# Refining a nanobody against a SUF system regulator

The target is the SUF system Fe-S cluster assembly regulator from Gammaproteobacteria.

Target sequence: MLKISKLLDYGLLVVVTIAQNDSNPYSAAKIAEFTGLNIPTVRKLLNQLSLANIVTSKRGIEGGYTLVSDSRDITVLDIVKCVEKDVNLTECCDLQKKCSLGNCMVSGYWKVLNSQLLSLLSKTSIYDIVNNKDKS

Starting nanobody, numbered sequentially along the chain: EVQLVESGGGLVQTGDSLRLSCAASGSTIYINPMAWFRQAPGKQRELVARVTYLGTIDYADFAKVRFTISRDTAKQTVYLQMSSLRPEDTAVYYCAVLTPRGDYWGQGTQVTVSS

Folding the sequences together gives this model.
Amino acid sequence: MLKISKLLDYGLLVVVTIAQNDSNPYSAAKIAEFTGLNIPTVRKLLNQLSLANIVTSKRGIEGGYTLVSDSRDITVLDIVKCVEKDVNLTECCDLQKKCSLGNCMVSGYWKVLNSQLLSLLSKTSIYDIVNNKDKS
Amino acid sequence: EVQLVESGGGLVQTGDSLRLSCAASGSTIYINPMAWFRQAPGKQRELVARVTYLGTIDYADFAKVRFTISRDTAKQTVYLQMSSLRPEDTAVYYCAVLTPRGDYWGQGTQVTVSS
Repeated sequence: MLKISKLLDYGLLVVVTIAQNDSNPYSAAKIAEFTGLNIPTVRKLLNQLSLANIVTSKRGIEGGYTLVSDSRDITVLDIVKCVEKDVNLTECCDLQKKCSLGNCMVSGYWKVLNSQLLSLLSKTSIYDIVNNKDKS
Repeated sequence: EVQLVESGGGLVQTGDSLRLSCAASGSTIYINPMAWFRQAPGKQRELVARVTYLGTIDYADFAKVRFTISRDTAKQTVYLQMSSLRPEDTAVYYCAVLTPRGDYWGQGTQVTVSS
């Protein structure tokens, strides 16, 4: 069964929270309070997102985090790549590794499915999530 | 287009228990915190309890011992279990979804506690 990792779920929650708050940026502490995540987890995620050029911090009295780009231009795949090492469904989909079964008869099907998964993730923007355009 | 419908209010006696429910519908509400507030006659609306998407709870001091908030994210429903009710708990109880851009409120449900 395919499951979203906790770290991916948390990363999406942080980014969506920032995206909802364009005019009143939240600090790391406020993001933690709003999301219910502990502050160390939020700081780790914000650091990863900042290194990937997804978020940036503002200095000043009302300092906080904002998106670097329009939320329409940030995809779920961008967040997955930021917080996950590997986005492949199986080892067979990793072009640098051979399938553990050798001449796997179904390896071609997994490569197609993996490409379709990545395509789906690249089509959903953070804007879509904030405006409830993902599935019901 | 966030809609909130409270239920479960009514007239009860001192010492009774009562469970309030709030069903929420509309966009993005499942990832935002939900809360119960109350407003007694002539008083300002005050937080009773708040629960985040991840289940972190914050209670007002008066509610910590006697009230329990819970959330069913799958049903988009939040509950307030009130026990050992007192006349000073008499108020209109409001359900809310708290968002960075502004809060959404239900119509409220009356809770009346007689002595």

All structures and effects on binding described here are computed estimates, presumably reasonable but not measured.

## Binder loops around target Phe34 and Leu13

The first variant carries the binder replacement p.Leu98Arg in CDR3, and predicted affinity decreases. Leu98 only grazes target Phe34, and with arginine the binder cannot be placed reliably. Target Lys30 lies nearby, so repulsion between positive charges is a possible cause. The starting design remains the baseline.

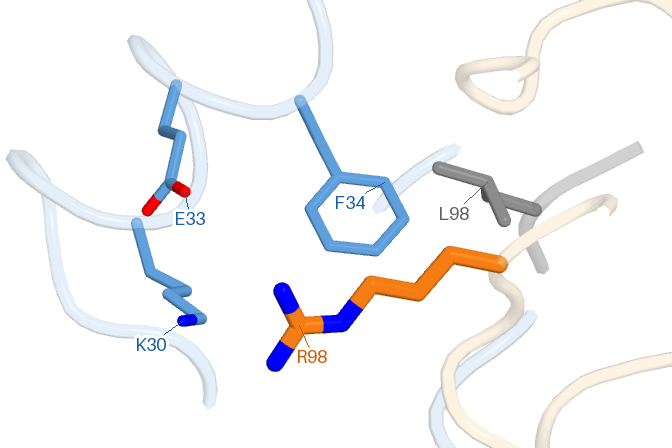
The p.Leu98Arg site is shown with the old side chain in gray, the new one in orange and target Lys30, Glu33 and Phe34 in blue. Dashes in these pictures mark polar contacts in a single prediction; the discussion ignores those that don't recur across predictions.

With p.Tyr53Phe in CDR2, predicted affinity decreases. Tyr53 rests against Leu13 on a target helix, whereas the variant has no dependable binding arrangement. Phenylalanine keeps the ring and removes only the hydroxyl, which has no identified hydrogen bond to the target, so the contacts do not explain the loss.

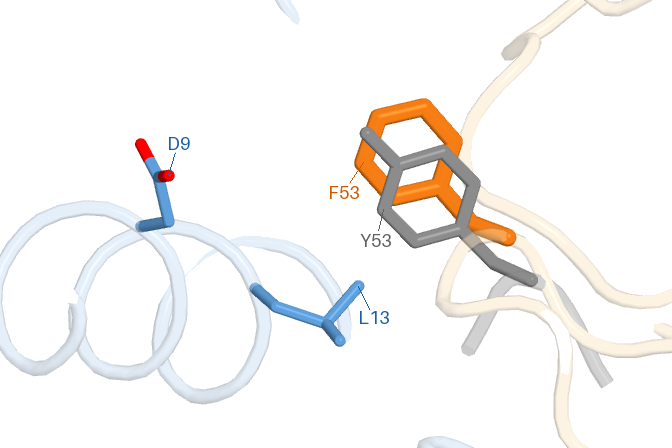
The p.Tyr53Phe replacement appears beside target Asp9 and Leu13.

Next door, p.Leu54Asp brings a large decrease in predicted affinity. Leu54 lies against target Tyr10, Leu13 and Leu37, and no convincing complex emerges with aspartate. The likely problem is that a carboxylate must shed water to enter this largely hydrophobic patch and gets little in return.

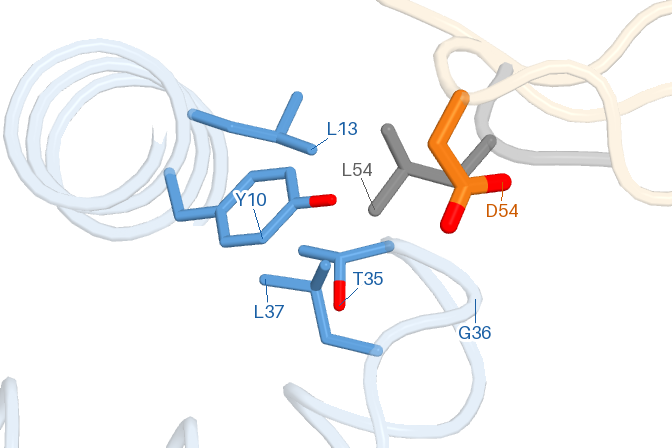
Target Tyr10, Leu13 and Leu37 are drawn around p.Leu54Asp.

In CDR1, p.Asn32Asp decreases predicted affinity sharply. Asn32 hydrogen-bonds to target Gln20 and touches target Phe34, while the variant's placement is uncertain. Aspartate has nearly the same shape, but it is charged and its side chain cannot donate a hydrogen bond, which suggests that this site prefers a neutral amide.

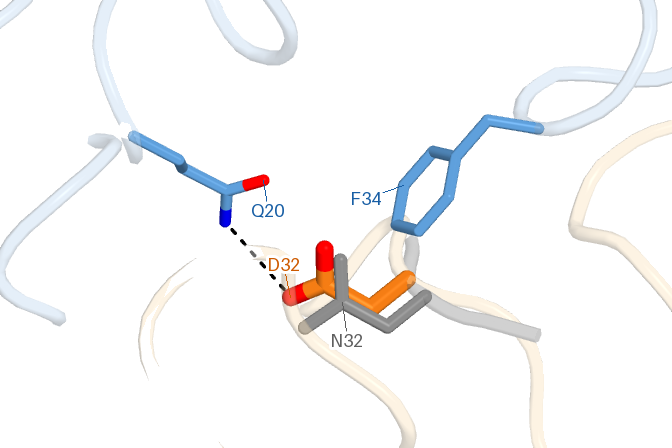
This view shows p.Asn32Asp with target Gln20 and Phe34.

The CDR2 replacement p.Tyr53Pro increases predicted affinity. Proline keeps the contact with target Leu13 and adds one with target Thr35. Its binder neighbors also gain hydrogen bonds to the Thr35 backbone, one from Thr52 and one from the Leu54 backbone, although binder Thr28 loses contact with target Val130.

Proline restricts backbone rotation and may hold CDR2 in a shape that fits this stretch of the target. A replacement can thus matter through the bonds its neighbors make. This variant becomes the baseline.

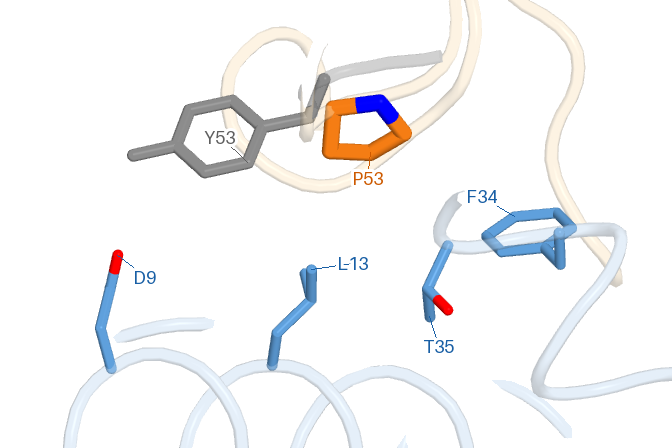
The p.Tyr53Pro site is shown among target Asp9, Leu13, Phe34 and Thr35.

## Contacts near target Gln20, Asp22 and Thr35

Combining p.Ile31Asp, p.Thr52Trp and p.Pro100Thr, one in each CDR, greatly decreases predicted affinity. In the baseline, Ile31 meets target Val16 and Gln20, Thr52 fits against target Thr35 and Gly36, and Pro100 nestles among target Gln20, Asn21, Tyr26 and Phe34. The variant cannot be positioned with confidence. Charge beside a hydrophobic residue, crowding in CDR2 or a looser CDR3 could each contribute, but their effects cannot be separated.

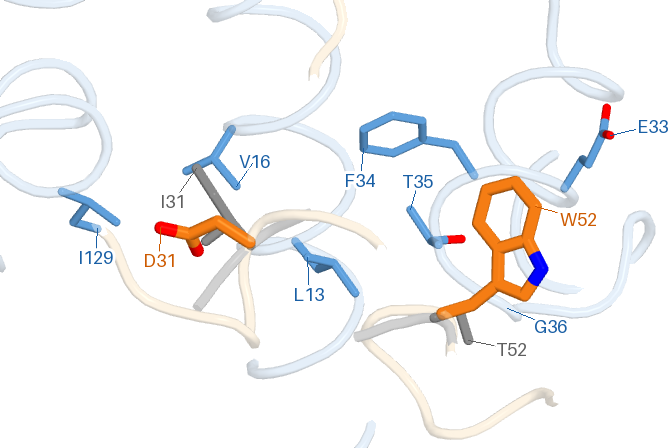
The p.Thr52Trp and p.Ile31Asp replacements are overlaid on the earlier design's pose, near target Val16, Thr35 and Gly36.

Predicted affinity decreases with p.Arg101Lys in CDR3. Arg101 touches target Gln20 and hydrogen-bonds to its backbone. Lysine still touches Gln20 but trades that bond for a salt bridge with target Asp22. Elsewhere, binder Leu54 gains contact with target Thr35, but binder Thr52 loses its hydrogen bond to that residue and binder Asn32 leaves target Phe34. The losses apparently outweigh the new charge pair, and Arg101 stays.

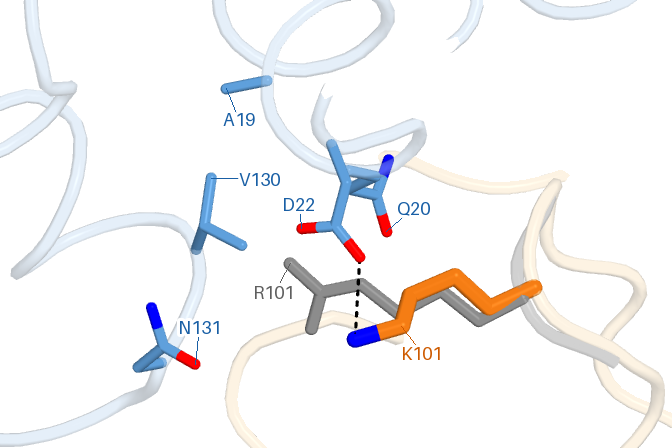
Target Ala19, Gln20 and Asp22 accompany p.Arg101Lys in this close-up.

A variant joining p.Thr52Ile, p.Leu98Phe and p.Arg101Lys leaves predicted affinity essentially unchanged. Ile52 lacks the hydroxyl of threonine, and the hydrogen bond to target Thr35 disappears. Phe98, like leucine, only skims target Phe34, while Lys101 again pairs with target Asp22. Binder Thr28 gains hydrogen bonds to the backbone of target Ile129 and Val130, and binder Thr56 loses its bond to target Gly36. Gains and losses may cancel, and none of these replacements is kept.

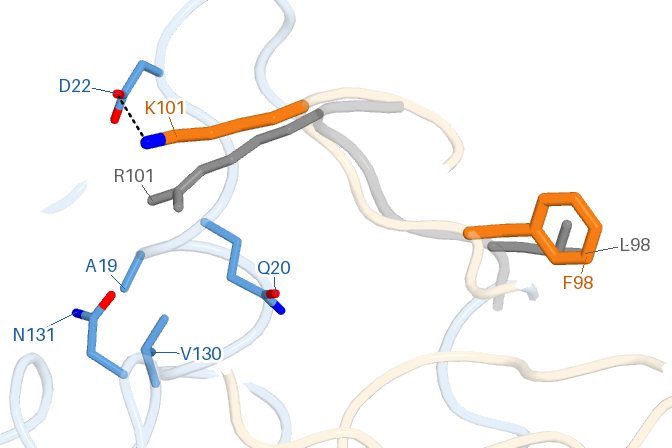
The p.Arg101Lys and p.Leu98Phe replacements are shown with target Gln20, Asp22 and Val130.

## The interface rim in CDR1 and CDR3

Introducing p.Ser27Asp into CDR1 decreases predicted affinity. Ser27 makes only glancing contact with target Ile129, Val130 and Asn131. Aspartate lies against target Lys133 without an identified salt bridge, and binder Thr28 regains contact with target Val130. These added contacts do not account for the decrease, and the baseline keeps serine.

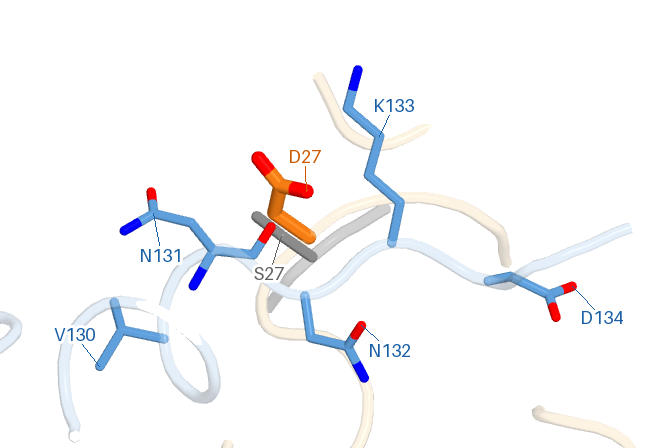
The p.Ser27Asp site appears alongside the target stretch from Val130 to Asp134.

For p.Thr99Ser in CDR3, predicted affinity stays about level. Threonine brushes target Phe34, and serine just reaches target Gln20. Removing a methyl group probably matters little where the side chain is so lightly engaged. The baseline does not change.

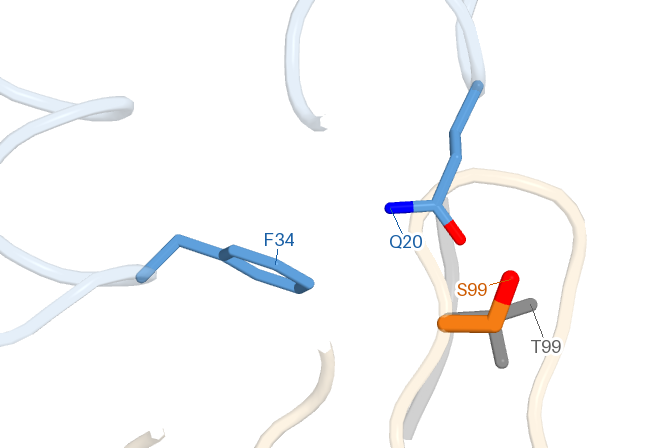
Target Gln20 and Phe34 are drawn with p.Thr99Ser.

At the adjacent position, p.Leu98Glu increases predicted affinity. Where leucine hardly reaches target Phe34, glutamate settles against the ring and forms a salt bridge with target Lys30. Binder Asn32 loses its packing against target Phe34, as does binder Arg101 against target Gln20.

Since arginine at position 98 has the opposite predicted effect, charge complementarity with target Lys30 is a reasonable reading of both results. Glu98 joins Pro53 in the baseline.

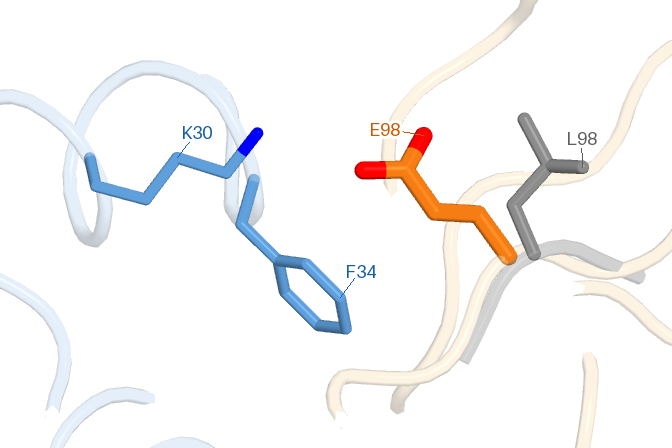
This close-up shows p.Leu98Glu with target Lys30 and Phe34.

## The target's Leu13 helix and the Glu33 to Leu37 stretch

Together, p.Ile31Trp, p.Leu54Val and p.Thr99Ser increase predicted affinity. In the baseline, Ile31 touches target Val16 and uses its backbone to hydrogen-bond to target Gln20. The larger Trp31 spreads across target Leu12, Leu13, Val16, Ile129 and Lys133. Val54 exchanges contact with target Leu13 for Gly36, while keeping target Tyr10, Leu37 and the backbone bond to Thr35. Ser99 remains marginal.

Binder Glu98 loses both its salt bridge and its packing, so the gain comes without those contacts. Tryptophan's coverage of a mostly hydrophobic surface is a plausible contributor, though no variant isolates it. All three replacements enter the baseline.

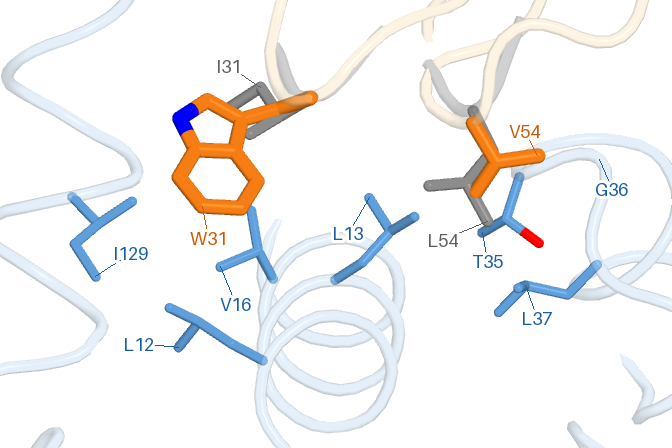
The p.Ile31Trp and p.Leu54Val replacements appear with target Leu12, Leu13, Val16, Leu37 and Ile129.

The combination of p.Tyr30Trp, p.Pro33Asn and p.Arg101Ser decreases predicted affinity steeply. In CDR1, Tyr30 lightly touches target Leu13, whereas tryptophan finds no lasting partner. Binder Asn33 swaps proline's packing against target Phe34 for a hydrogen bond to the backbone of target Glu33. In CDR3, the short, neutral Ser101 cannot keep the salt bridge that Arg101 now makes with target Asp22. Binder Thr56 also loses its bond to target Gly36. Any of these losses could contribute, and the variant is set aside.

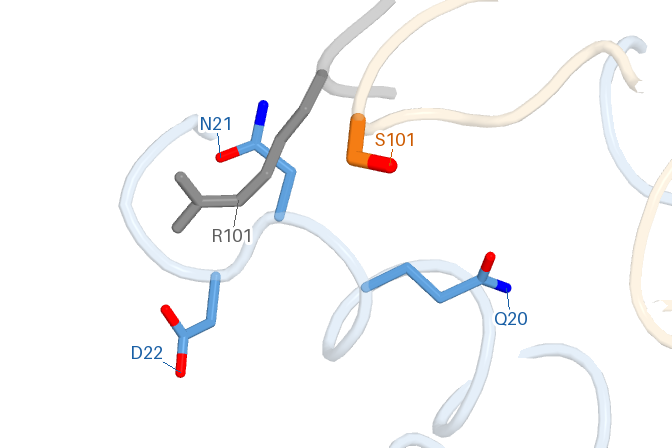
The p.Arg101Ser site is shown beside target Gln20, Asn21 and Asp22.

When p.Pro33Met, p.Pro53Arg and p.Thr56Tyr are made together, predicted affinity shows a large decrease. In the baseline, Pro33 leans on target Phe34, Pro53 meets target Leu13 and Thr35, and Thr56 bonds to the backbone of target Gly36. No trustworthy arrangement emerges for the variant. Larger side chains and the loss of both prolines may disturb a close fit, but no single replacement can be blamed.

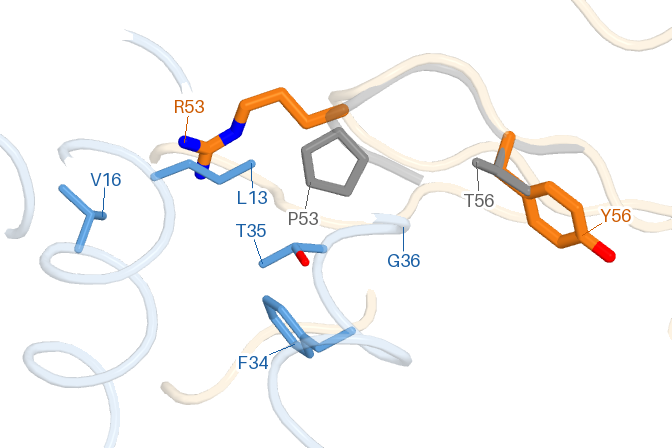
The p.Pro53Arg and p.Thr56Tyr replacements are superimposed on the earlier design's pose, with target Leu13, Thr35 and Gly36.

On its own, p.Pro53Ile decreases predicted affinity. Isoleucine still reaches target Leu13 but no longer meets Thr35. Binder Val54 loses its backbone bond to target Thr35 and binder Trp31 loses target Leu12, although binder Thr56 gains packing against target Gly36. This supports the idea that proline supplies a loop shape that hydrophobicity alone cannot, and Pro53 is retained.

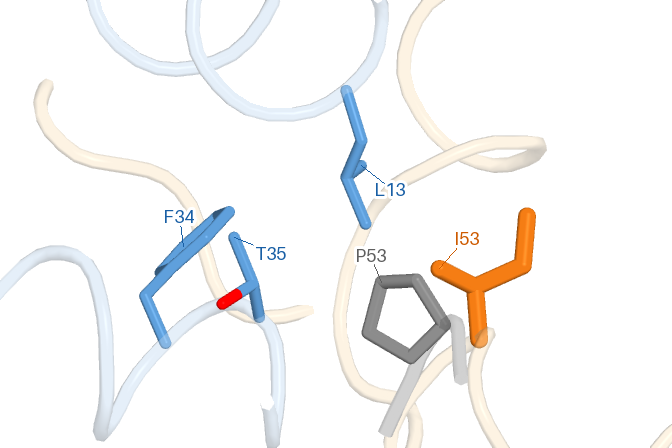
Target Leu13, Phe34 and Thr35 frame p.Pro53Ile.

The CDR1 replacement p.Pro33Glu strongly decreases predicted affinity. Binder Pro33 sits against the ring of target Phe34, and with glutamate the binding geometry becomes uncertain. A flexible, charged side chain is probably a poor substitute on this aromatic surface, and it may also repel nearby target Glu33. The baseline keeps proline.

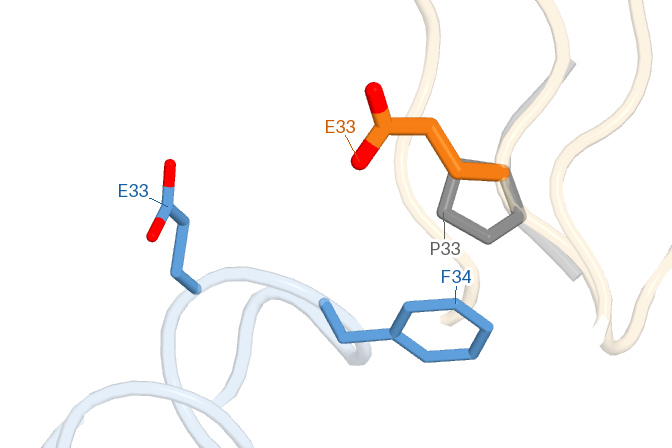
The binder's p.Pro33Glu replacement is laid onto the earlier design's pose beside target Glu33 and Phe34.

## The whole interface

The best design carries p.Ile31Trp, p.Tyr53Pro, p.Leu54Val, p.Leu98Glu and p.Thr99Ser. Its predicted affinity is greatly increased over the start, and its interface is modelled with confidence.

Final sequence: EVQLVESGGGLVQTGDSLRLSCAASGSTIYWNPMAWFRQAPGKQRELVARVTPVGTIDYADFAKVRFTISRDTAKQTVYLQMSSLRPEDTAVYYCAVESPRGDYWGQGTQVTVSS

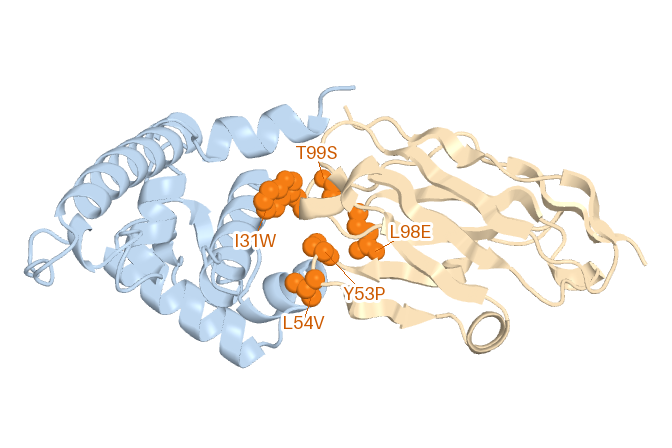
The final complex is shown with the target in pale blue, the binder in pale orange and the side chains that differ from the start as orange spheres.

The predictions favor hydrophobic cover for the target surface around Tyr10, Leu13 and Val16. Binder Trp31 and Val54 provide it, though they are tested only together. Beside them, binder Pro53 is preferred to tyrosine or isoleucine, in a loop where Thr52, Thr56 and the backbone of residue 54 hydrogen-bond to the target backbone at Thr35 and Gly36.

Around target Gln20 and Phe34, the favored binder keeps a neutral amide at Asn32 and compact rings at Pro33 and Pro100. Arginine is preferred at binder position 101, near target Asp22. Glutamate is favored at binder position 98, although its salt bridge does not persist, and position 99 accepts serine or threonine.

In the binder, the predictions argue against acidic side chains at positions 32, 33 and 54 above all, and also against aspartate at 27, phenylalanine at 53 and arginine at 98. They favor preserving the close fit of CDR2, and they do not reward every added salt bridge or contact.